A phenylalanine on a helix of Deferribacter acylphosphatase marks the site considered here, with an isoleucine, a tyrosine and several acidic residues nearby. The binder is a nanobody. All structures and outcomes are computed, so each verdict describes the quality of a modelled interface and rests on no experiment.

Target sequence: MYKRLHAVVFGKVQGVGYRAFIYDKALSLGLKGFVKNLPDGTVEIEAEGDEIYLFQLLDKAKKGTPLTNVTNVDFKIYDDLKGYTTFKIAY

Starting nanobody: QVQLQESGGGLVQAGGSLRLSCAASGTTIRYYHSGWYRQAPGKEREFVATILNTGSTFYADSVKGRFTISRDNAKNTVYLQMNSLKPEDTAVYYCAVAGKVRDRPGPSIRYWGQGTQVTVSS

Numbering runs sequentially along each chain and follows no antibody scheme. At the start, binder Phe47, Thr50, Leu52 and Phe58 surround target Phe55, binder Thr54 and Ser56 hydrogen-bond to target Asp59, and CDR3 lies along target Asp50, Ile52 and Tyr53. Each nanobody mutant is made from and compared with the parent sequence, the best design so far.

How does Leu52Gly/Arg110Leu compare with the starting nanobody?

Prediction: It scores far below, and the parent sequence stays. Binder Leu52 rests against target Phe55 and Asp59, and binder Arg110 against target Ile52. The mutant cannot be placed reliably. Glycine may leave a hole beside the target's ring, but either substitution could be responsible.

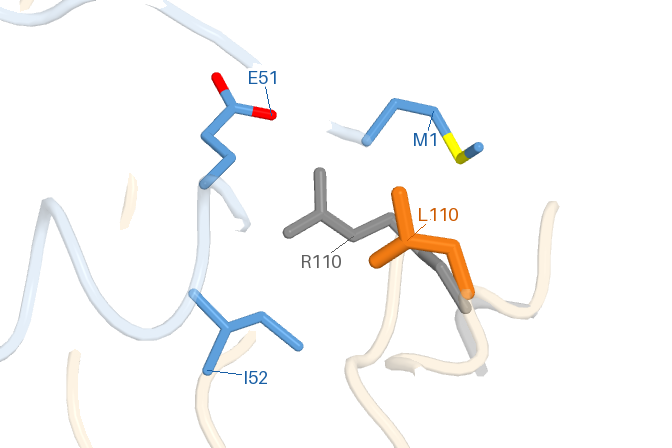
Arg110Leu, overlaid on the parent pose near target Met1, Glu51 and Ile52, with the old side chain gray, the new one orange and target residues blue. Each close-up shows one of several predicted models, with close polar atoms joined by dashes; only those that persist from model to model count as bonds in the text.

What does Pro107Val do in CDR3?

Prediction: It is predicted to be advantageous and enters the parent sequence. Proline only grazes target Asp50, whereas the valine backbone hydrogen-bonds to target Tyr53. Binder Lys100 replaces Val101 against that tyrosine, and binder Ser108 loses its backbone bond to target Asp50. Removing proline's ring frees the backbone, which probably lets the loop resettle.

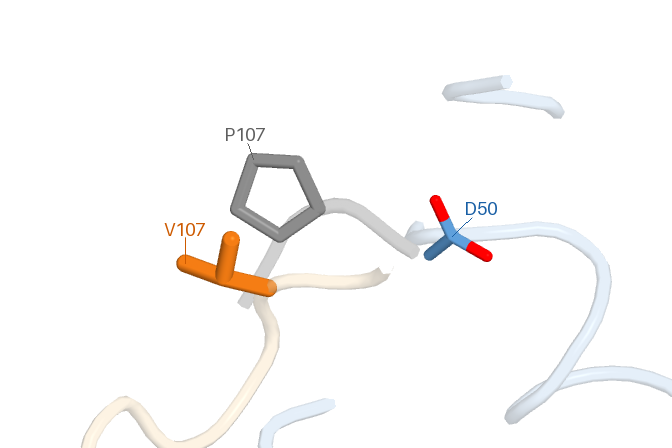
Pro107Val beside target Asp50.

What follows from His33Tyr/Ser56Asp, in CDR1 and CDR2?

Prediction: The effect is strongly negative. Tyrosine keeps histidine's contacts with target Ile52 and Gln56. Aspartate gains a salt bridge to target Lys63 but puts a negative charge beside target Asp59, which loses its hydrogen bonds from both binder Ser56 and Thr54. Repulsion is a plausible cause, though it is not tested alone.

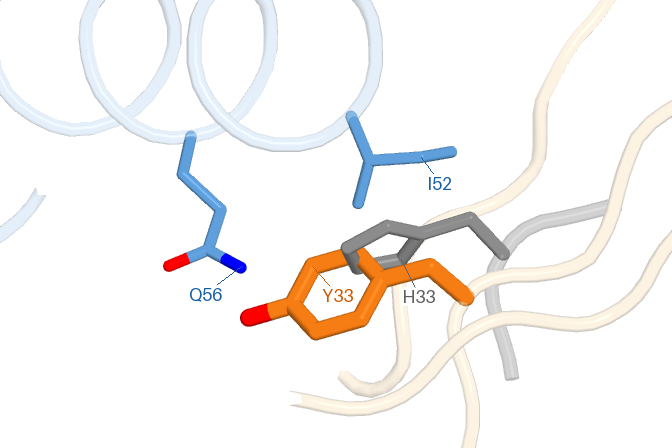
His33Tyr with target Ile52 and Gln56.

How does Arg110Tyr fare in CDR3?

Prediction: It scores below the parent sequence, in which binder Arg110 now forms a salt bridge with target Asp50. Tyrosine hydrogen-bonds to that aspartate and lies against both it and target Ile52, but this apparently does not repay the lost charge pairing.

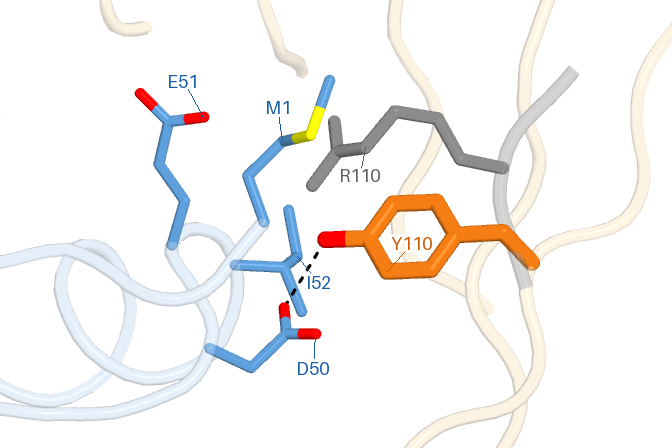
Arg110Tyr among target Met1, Asp50, Glu51 and Ile52.

What is the effect of Thr50Val/Leu52Arg in CDR2?

Prediction: The pair is predicted to be severely damaging. Both original residues touch target Phe55, and the mutant has no dependable pose. Although arginine could in principle pair with target Asp59, a long, charged side chain may fit poorly against the aromatic ring.

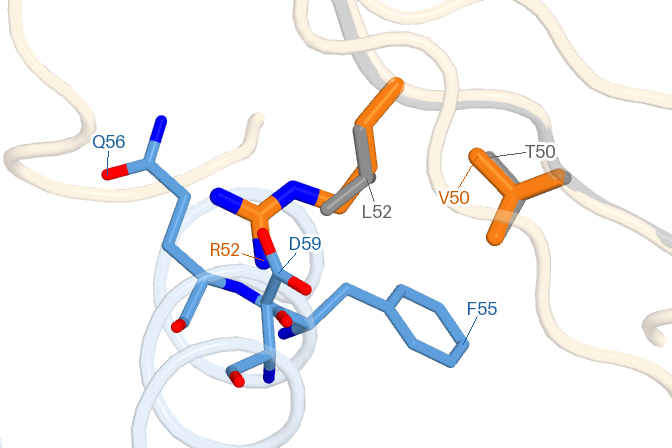
Thr50Val/Leu52Arg, overlaid on the parent pose near target Phe55, Gln56 and Asp59.

Where does Arg30Ser/Tyr31Arg/Thr54Asp/Val107Ser rank?

Prediction: It scores below the parent sequence. Binder positions 30 and 31 make no lasting contact before or after, and Ser107 keeps the backbone bond to target Tyr53. Binder Asp54 pairs with target Lys63 but exchanges a hydrogen bond to target Asp59 for a like-charge encounter, the likeliest liability in the set.

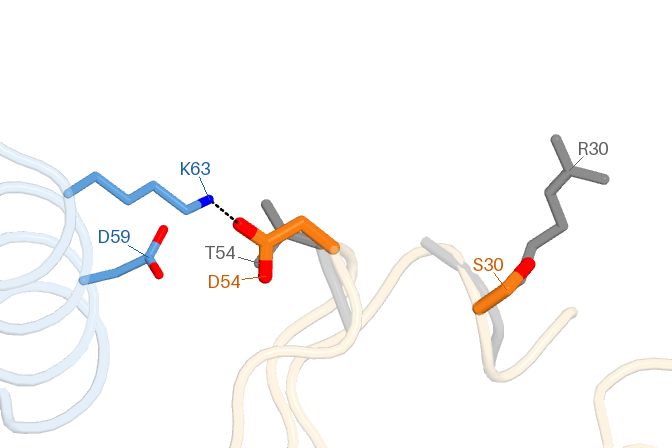
Thr54Asp and Arg30Ser, with target Asp59 and Lys63.

What happens with Thr54Asn/Lys100Ser, in CDR2 and CDR3?

Prediction: The effect is positive, and both substitutions are carried forward. Asparagine preserves the hydrogen bond to target Asp59, and serine still lies against target Tyr53, while binder Ala98 loses touch with target Ile52. These contacts do not explain the gain.

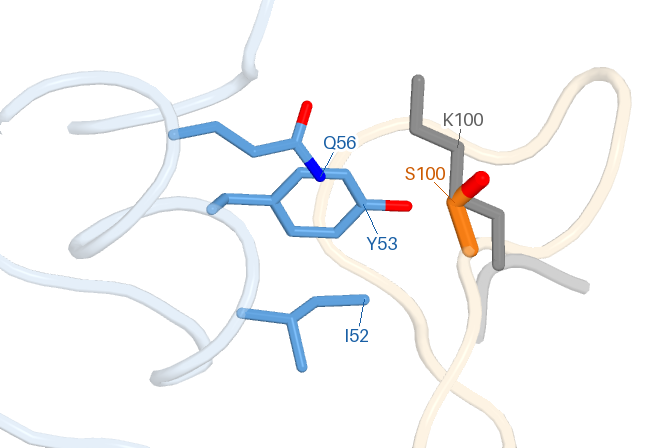
Lys100Ser near target Ile52, Tyr53 and Gln56.

How does CDR3 respond to Gly106Ser?

Prediction: The substitution is predicted to be damaging. Glycine brushes target Leu29, Asp50 and Tyr53. Serine makes a backbone bond to that tyrosine, but binder Val107 loses its own, while binder Ala98 returns to target Ile52. One bond merely replaces another, and the loop may prefer glycine's flexibility.

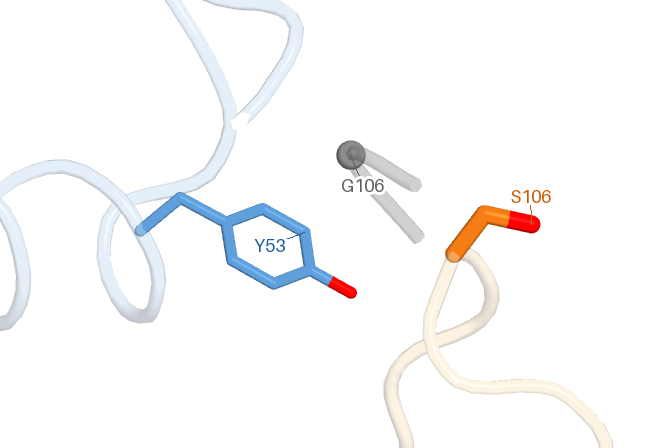
Gly106Ser near target Tyr53, with the parent binder overlaid on the mutant's pose.

What does Asn54Phe do in CDR2?

Prediction: It scores below the parent sequence. Asparagine hydrogen-bonds to target Asp59, whereas phenylalanine finds no stable contact. Its ring has no donor to offer the carboxylate, which probably accounts for the decline.

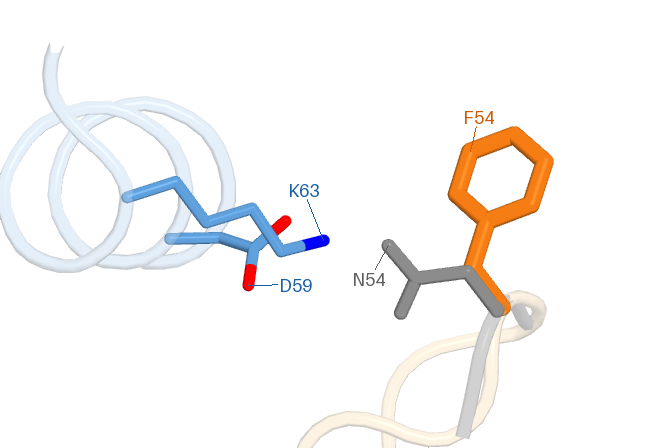
Asn54Phe with target Asp59 and Lys63.

How does Leu52Val, in the same loop, compare?

Prediction: The effect is negative. Leucine reaches both target Phe55 and Asp59, while valine, one carbon shorter, only skims the phenylalanine. Both are hydrophobic, so reach and shape appear to matter here.

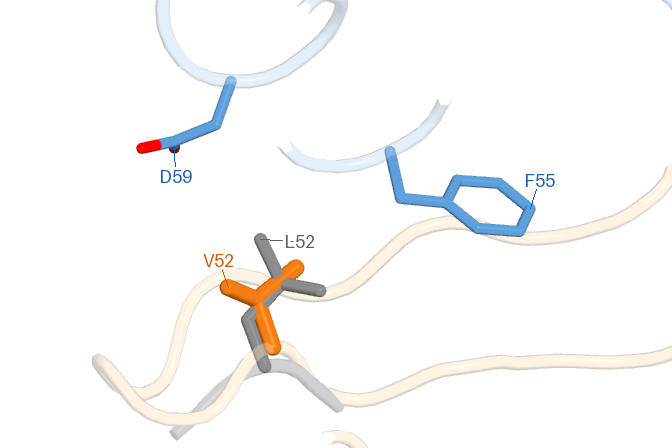
Leu52Val beside target Phe55 and Asp59.

What comes of Gly106Tyr/Arg110Asn in CDR3?

Prediction: The mutant scores far below the parent sequence, and its position on the target is uncertain. Asparagine cannot reproduce arginine's salt bridge to target Asp50, and tyrosine adds bulk where glycine lightly meets the surface. Either or both may contribute.

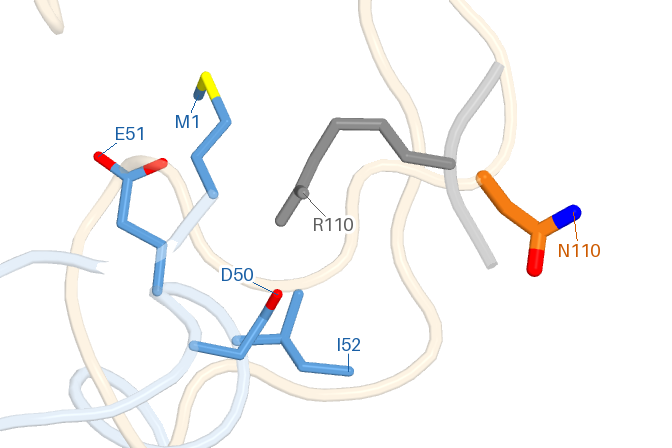
Arg110Asn, overlaid on the parent pose near target Met1, Asp50, Glu51 and Ile52.

How does Gly106Leu/Val107Tyr fare?

Prediction: It is predicted to be highly damaging, and no trustworthy pose emerges. In the parent sequence, this stretch of CDR3 runs close enough to target Tyr53 for a backbone hydrogen bond. Two larger side chains may prevent that approach.

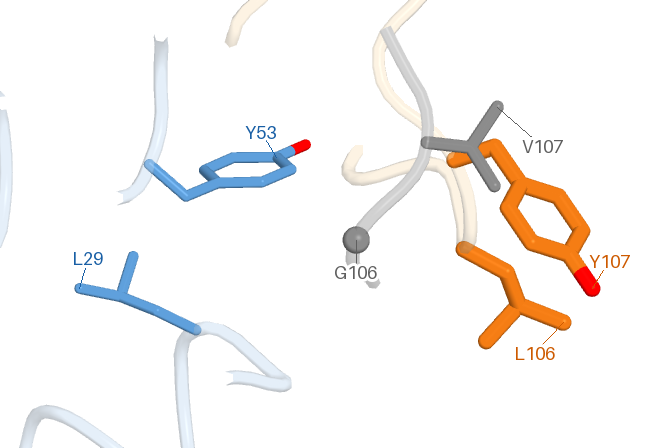
Gly106Leu/Val107Tyr with target Leu29 and Tyr53.

What is the result of Ser56Asn/Gly99Leu/Ser100Asp/Arg110Lys?

Prediction: The effect is strongly negative. The original residues respectively hydrogen-bond to target Asp59, graze target Ile52, lean on target Tyr53 and pair with target Asp50. With so much altered and no reliable model of the mutant complex, the cause cannot be assigned.

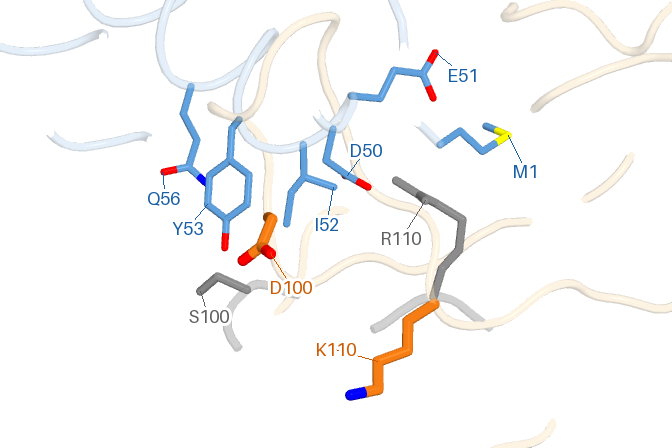
Arg110Lys and Ser100Asp, overlaid on the parent pose near target Met1, Asp50, Ile52 and Tyr53.

What does Ser34Gly do in CDR1?

Prediction: It scores above the parent sequence and replaces it. Neither serine nor glycine makes steady contact with the target, so the interface offers no direct explanation. An adjustment within the nanobody itself is possible.

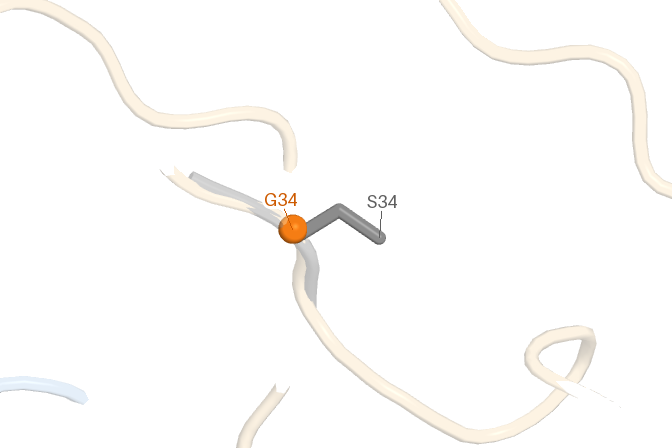
Ser34Gly, with no target residue near enough to draw.

How does Ser100Ala compare in CDR3?

Prediction: It is predicted to be tolerated, scoring about level, and the parent sequence keeps serine. Both side chains sit against target Tyr53, which suggests that the serine hydroxyl adds little.

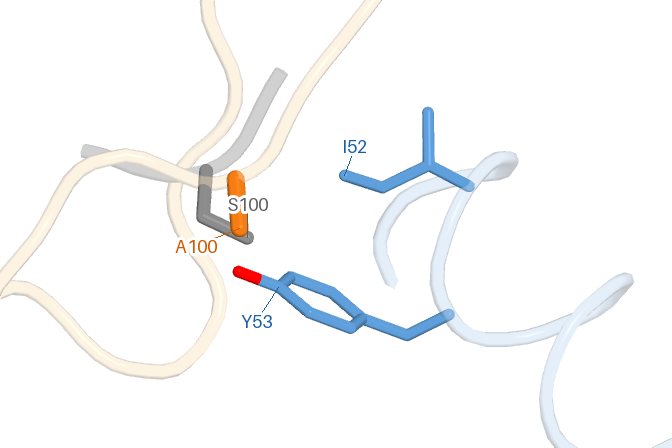
Ser100Ala beside target Ile52 and Tyr53.

What follows from Arg30Ser/His33Ser/Gly99Arg/Ser108Ala, in CDR1 and CDR3?

Prediction: The set is predicted to be advantageous, and all four join the parent sequence. Binder position 30 still makes no lasting contact, and position 99 still only brushes target Ile52. Binder Ser33 gives up histidine's hydrogen bond to target Gln56 and most of its contact with target Ile52. Binder Ala108 rests on target Asp50, where serine hydrogen-bonded to it and touched target Ile52. Meanwhile, binder Val101 gains a backbone bond to target Tyr53. A better-seated CDR3 may outweigh the losses, but no single substitution can be credited.

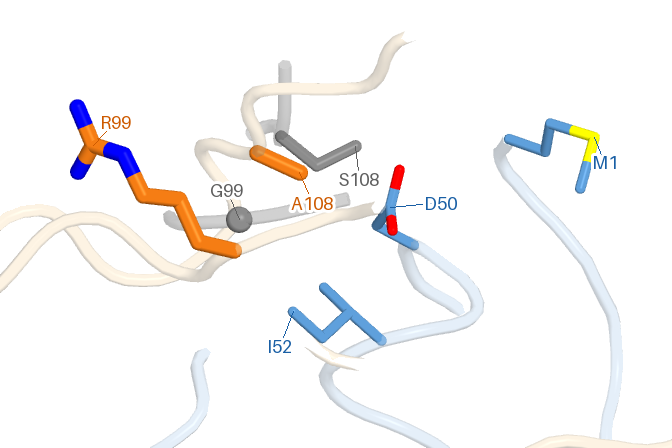
Ser108Ala and Gly99Arg, with target Met1, Asp50 and Ile52.

What is the effect of Phe58His in CDR2?

Prediction: The mutant scores far below the parent sequence. Phenylalanine nestles among target Phe55, Leu58, Asp59, Lys62 and Phe75. Histidine keeps most of these and adds a hydrogen bond to the lysine, but loses target Phe75, and binder Val101 loses its bond to target Tyr53. This largely nonpolar patch seems to need the bigger, more hydrophobic ring.

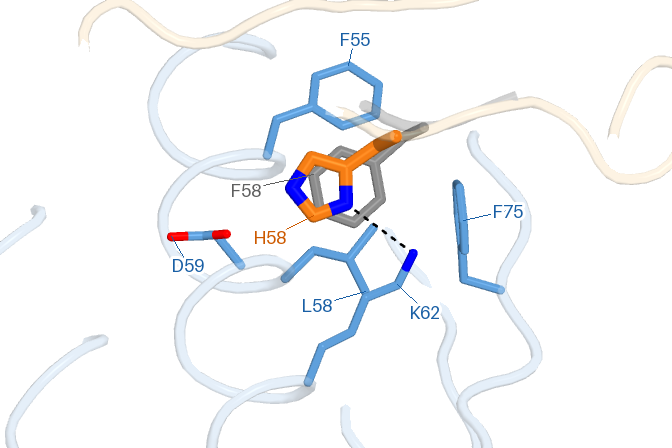
Phe58His among target Phe55, Leu58, Asp59, Lys62 and Phe75.

How does Ser56Leu fare in CDR2?

Prediction: It is predicted to be severely damaging. Leucine touches target Asp59 but cannot hydrogen-bond to it as serine does. Binder Phe58 also parts from that aspartate and binder Arg110 from target Met1, although binder Gly106 gains a backbone bond to target Leu29. Covering a carboxylate with a nonpolar group while removing its partner is probably costly.

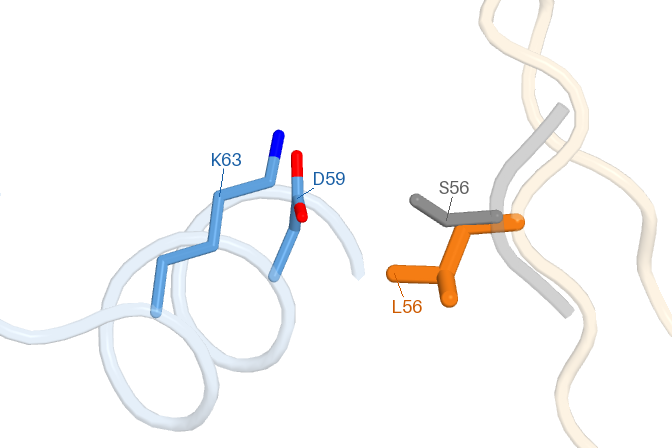
Ser56Leu with target Asp59 and Lys63.

Where does Leu52Pro/Ser56Asn/Tyr59Ile/Gly106Asp rank?

Prediction: It scores far below the parent sequence and has no convincing pose. It replaces the leucine against target Phe55 and the serine bonded to target Asp59, along with two residues in light contact, binder Tyr59 near target Phe75 and binder Gly106 near target Asp50. Proline may distort CDR2 and aspartate may meet repulsion, but these effects cannot be separated.

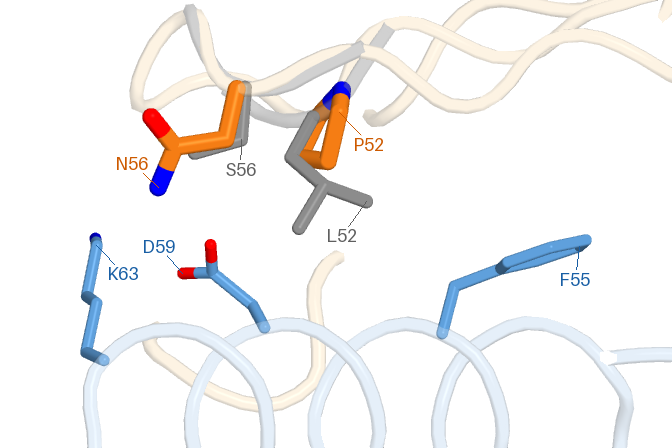
Leu52Pro and Ser56Asn, overlaid on the parent pose near target Phe55, Asp59 and Lys63.

The best design overall carries Arg30Ser/His33Ser/Ser34Gly/Thr54Asn/Gly99Arg/Lys100Ser/Pro107Val/Ser108Ala. It scores far above the starting nanobody, and its interface is predicted with confidence.

Final sequence: QVQLQESGGGLVQAGGSLRLSCAASGTTISYYSGGWYRQAPGKEREFVATILNNGSTFYADSVKGRFTISRDNAKNTVYLQMNSLKPEDTAVYYCAVARSVRDRPGVAIRYWGQGTQVTVSS

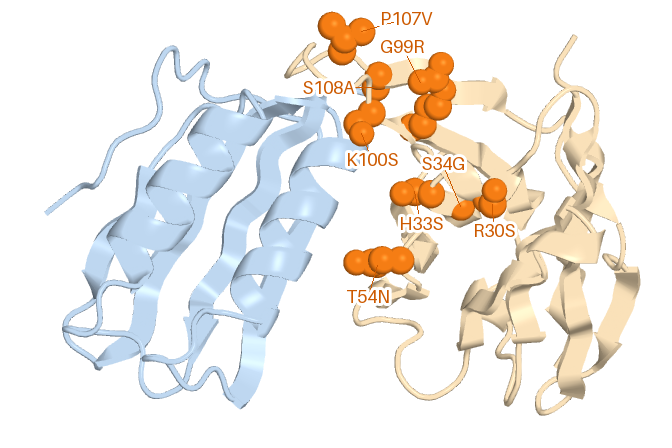
The whole final complex, with the target pale blue, the binder pale orange and side chains that differ from the start as orange spheres.

The predictions favor a hydrophobic cluster around target Phe55, made of binder Phe47, Thr50, Leu52 and Phe58. Position 52 does best with leucine's reach and position 58 with phenylalanine's nonpolar ring, since a shorter or more polar replacement, respectively, scores lower. Beside this cluster, target Asp59 is best served by small, neutral hydrogen-bond donors: asparagine or threonine at binder position 54 and serine at 56. Hydrophobic residues there are disfavored, as are the mutants carrying aspartate, even though it reaches target Lys63.

In CDR3, the predictions favor Arg110 paired with target Asp50 and a loop whose backbone can hydrogen-bond to target Tyr53, as binder Val101, Arg104 and Val107 do in the final model. That argues for glycine at binder position 106 and valine over proline at 107, with serine or alanine serving equally at 100. The binder's framework adds Tyr37, bonded to target Glu51, and Trp112, against target Met1, though neither is varied here. The main thing to avoid is gaining a new contact at the expense of the aromatic packing or of the partners of the target's two aspartates, Asp50 and Asp59.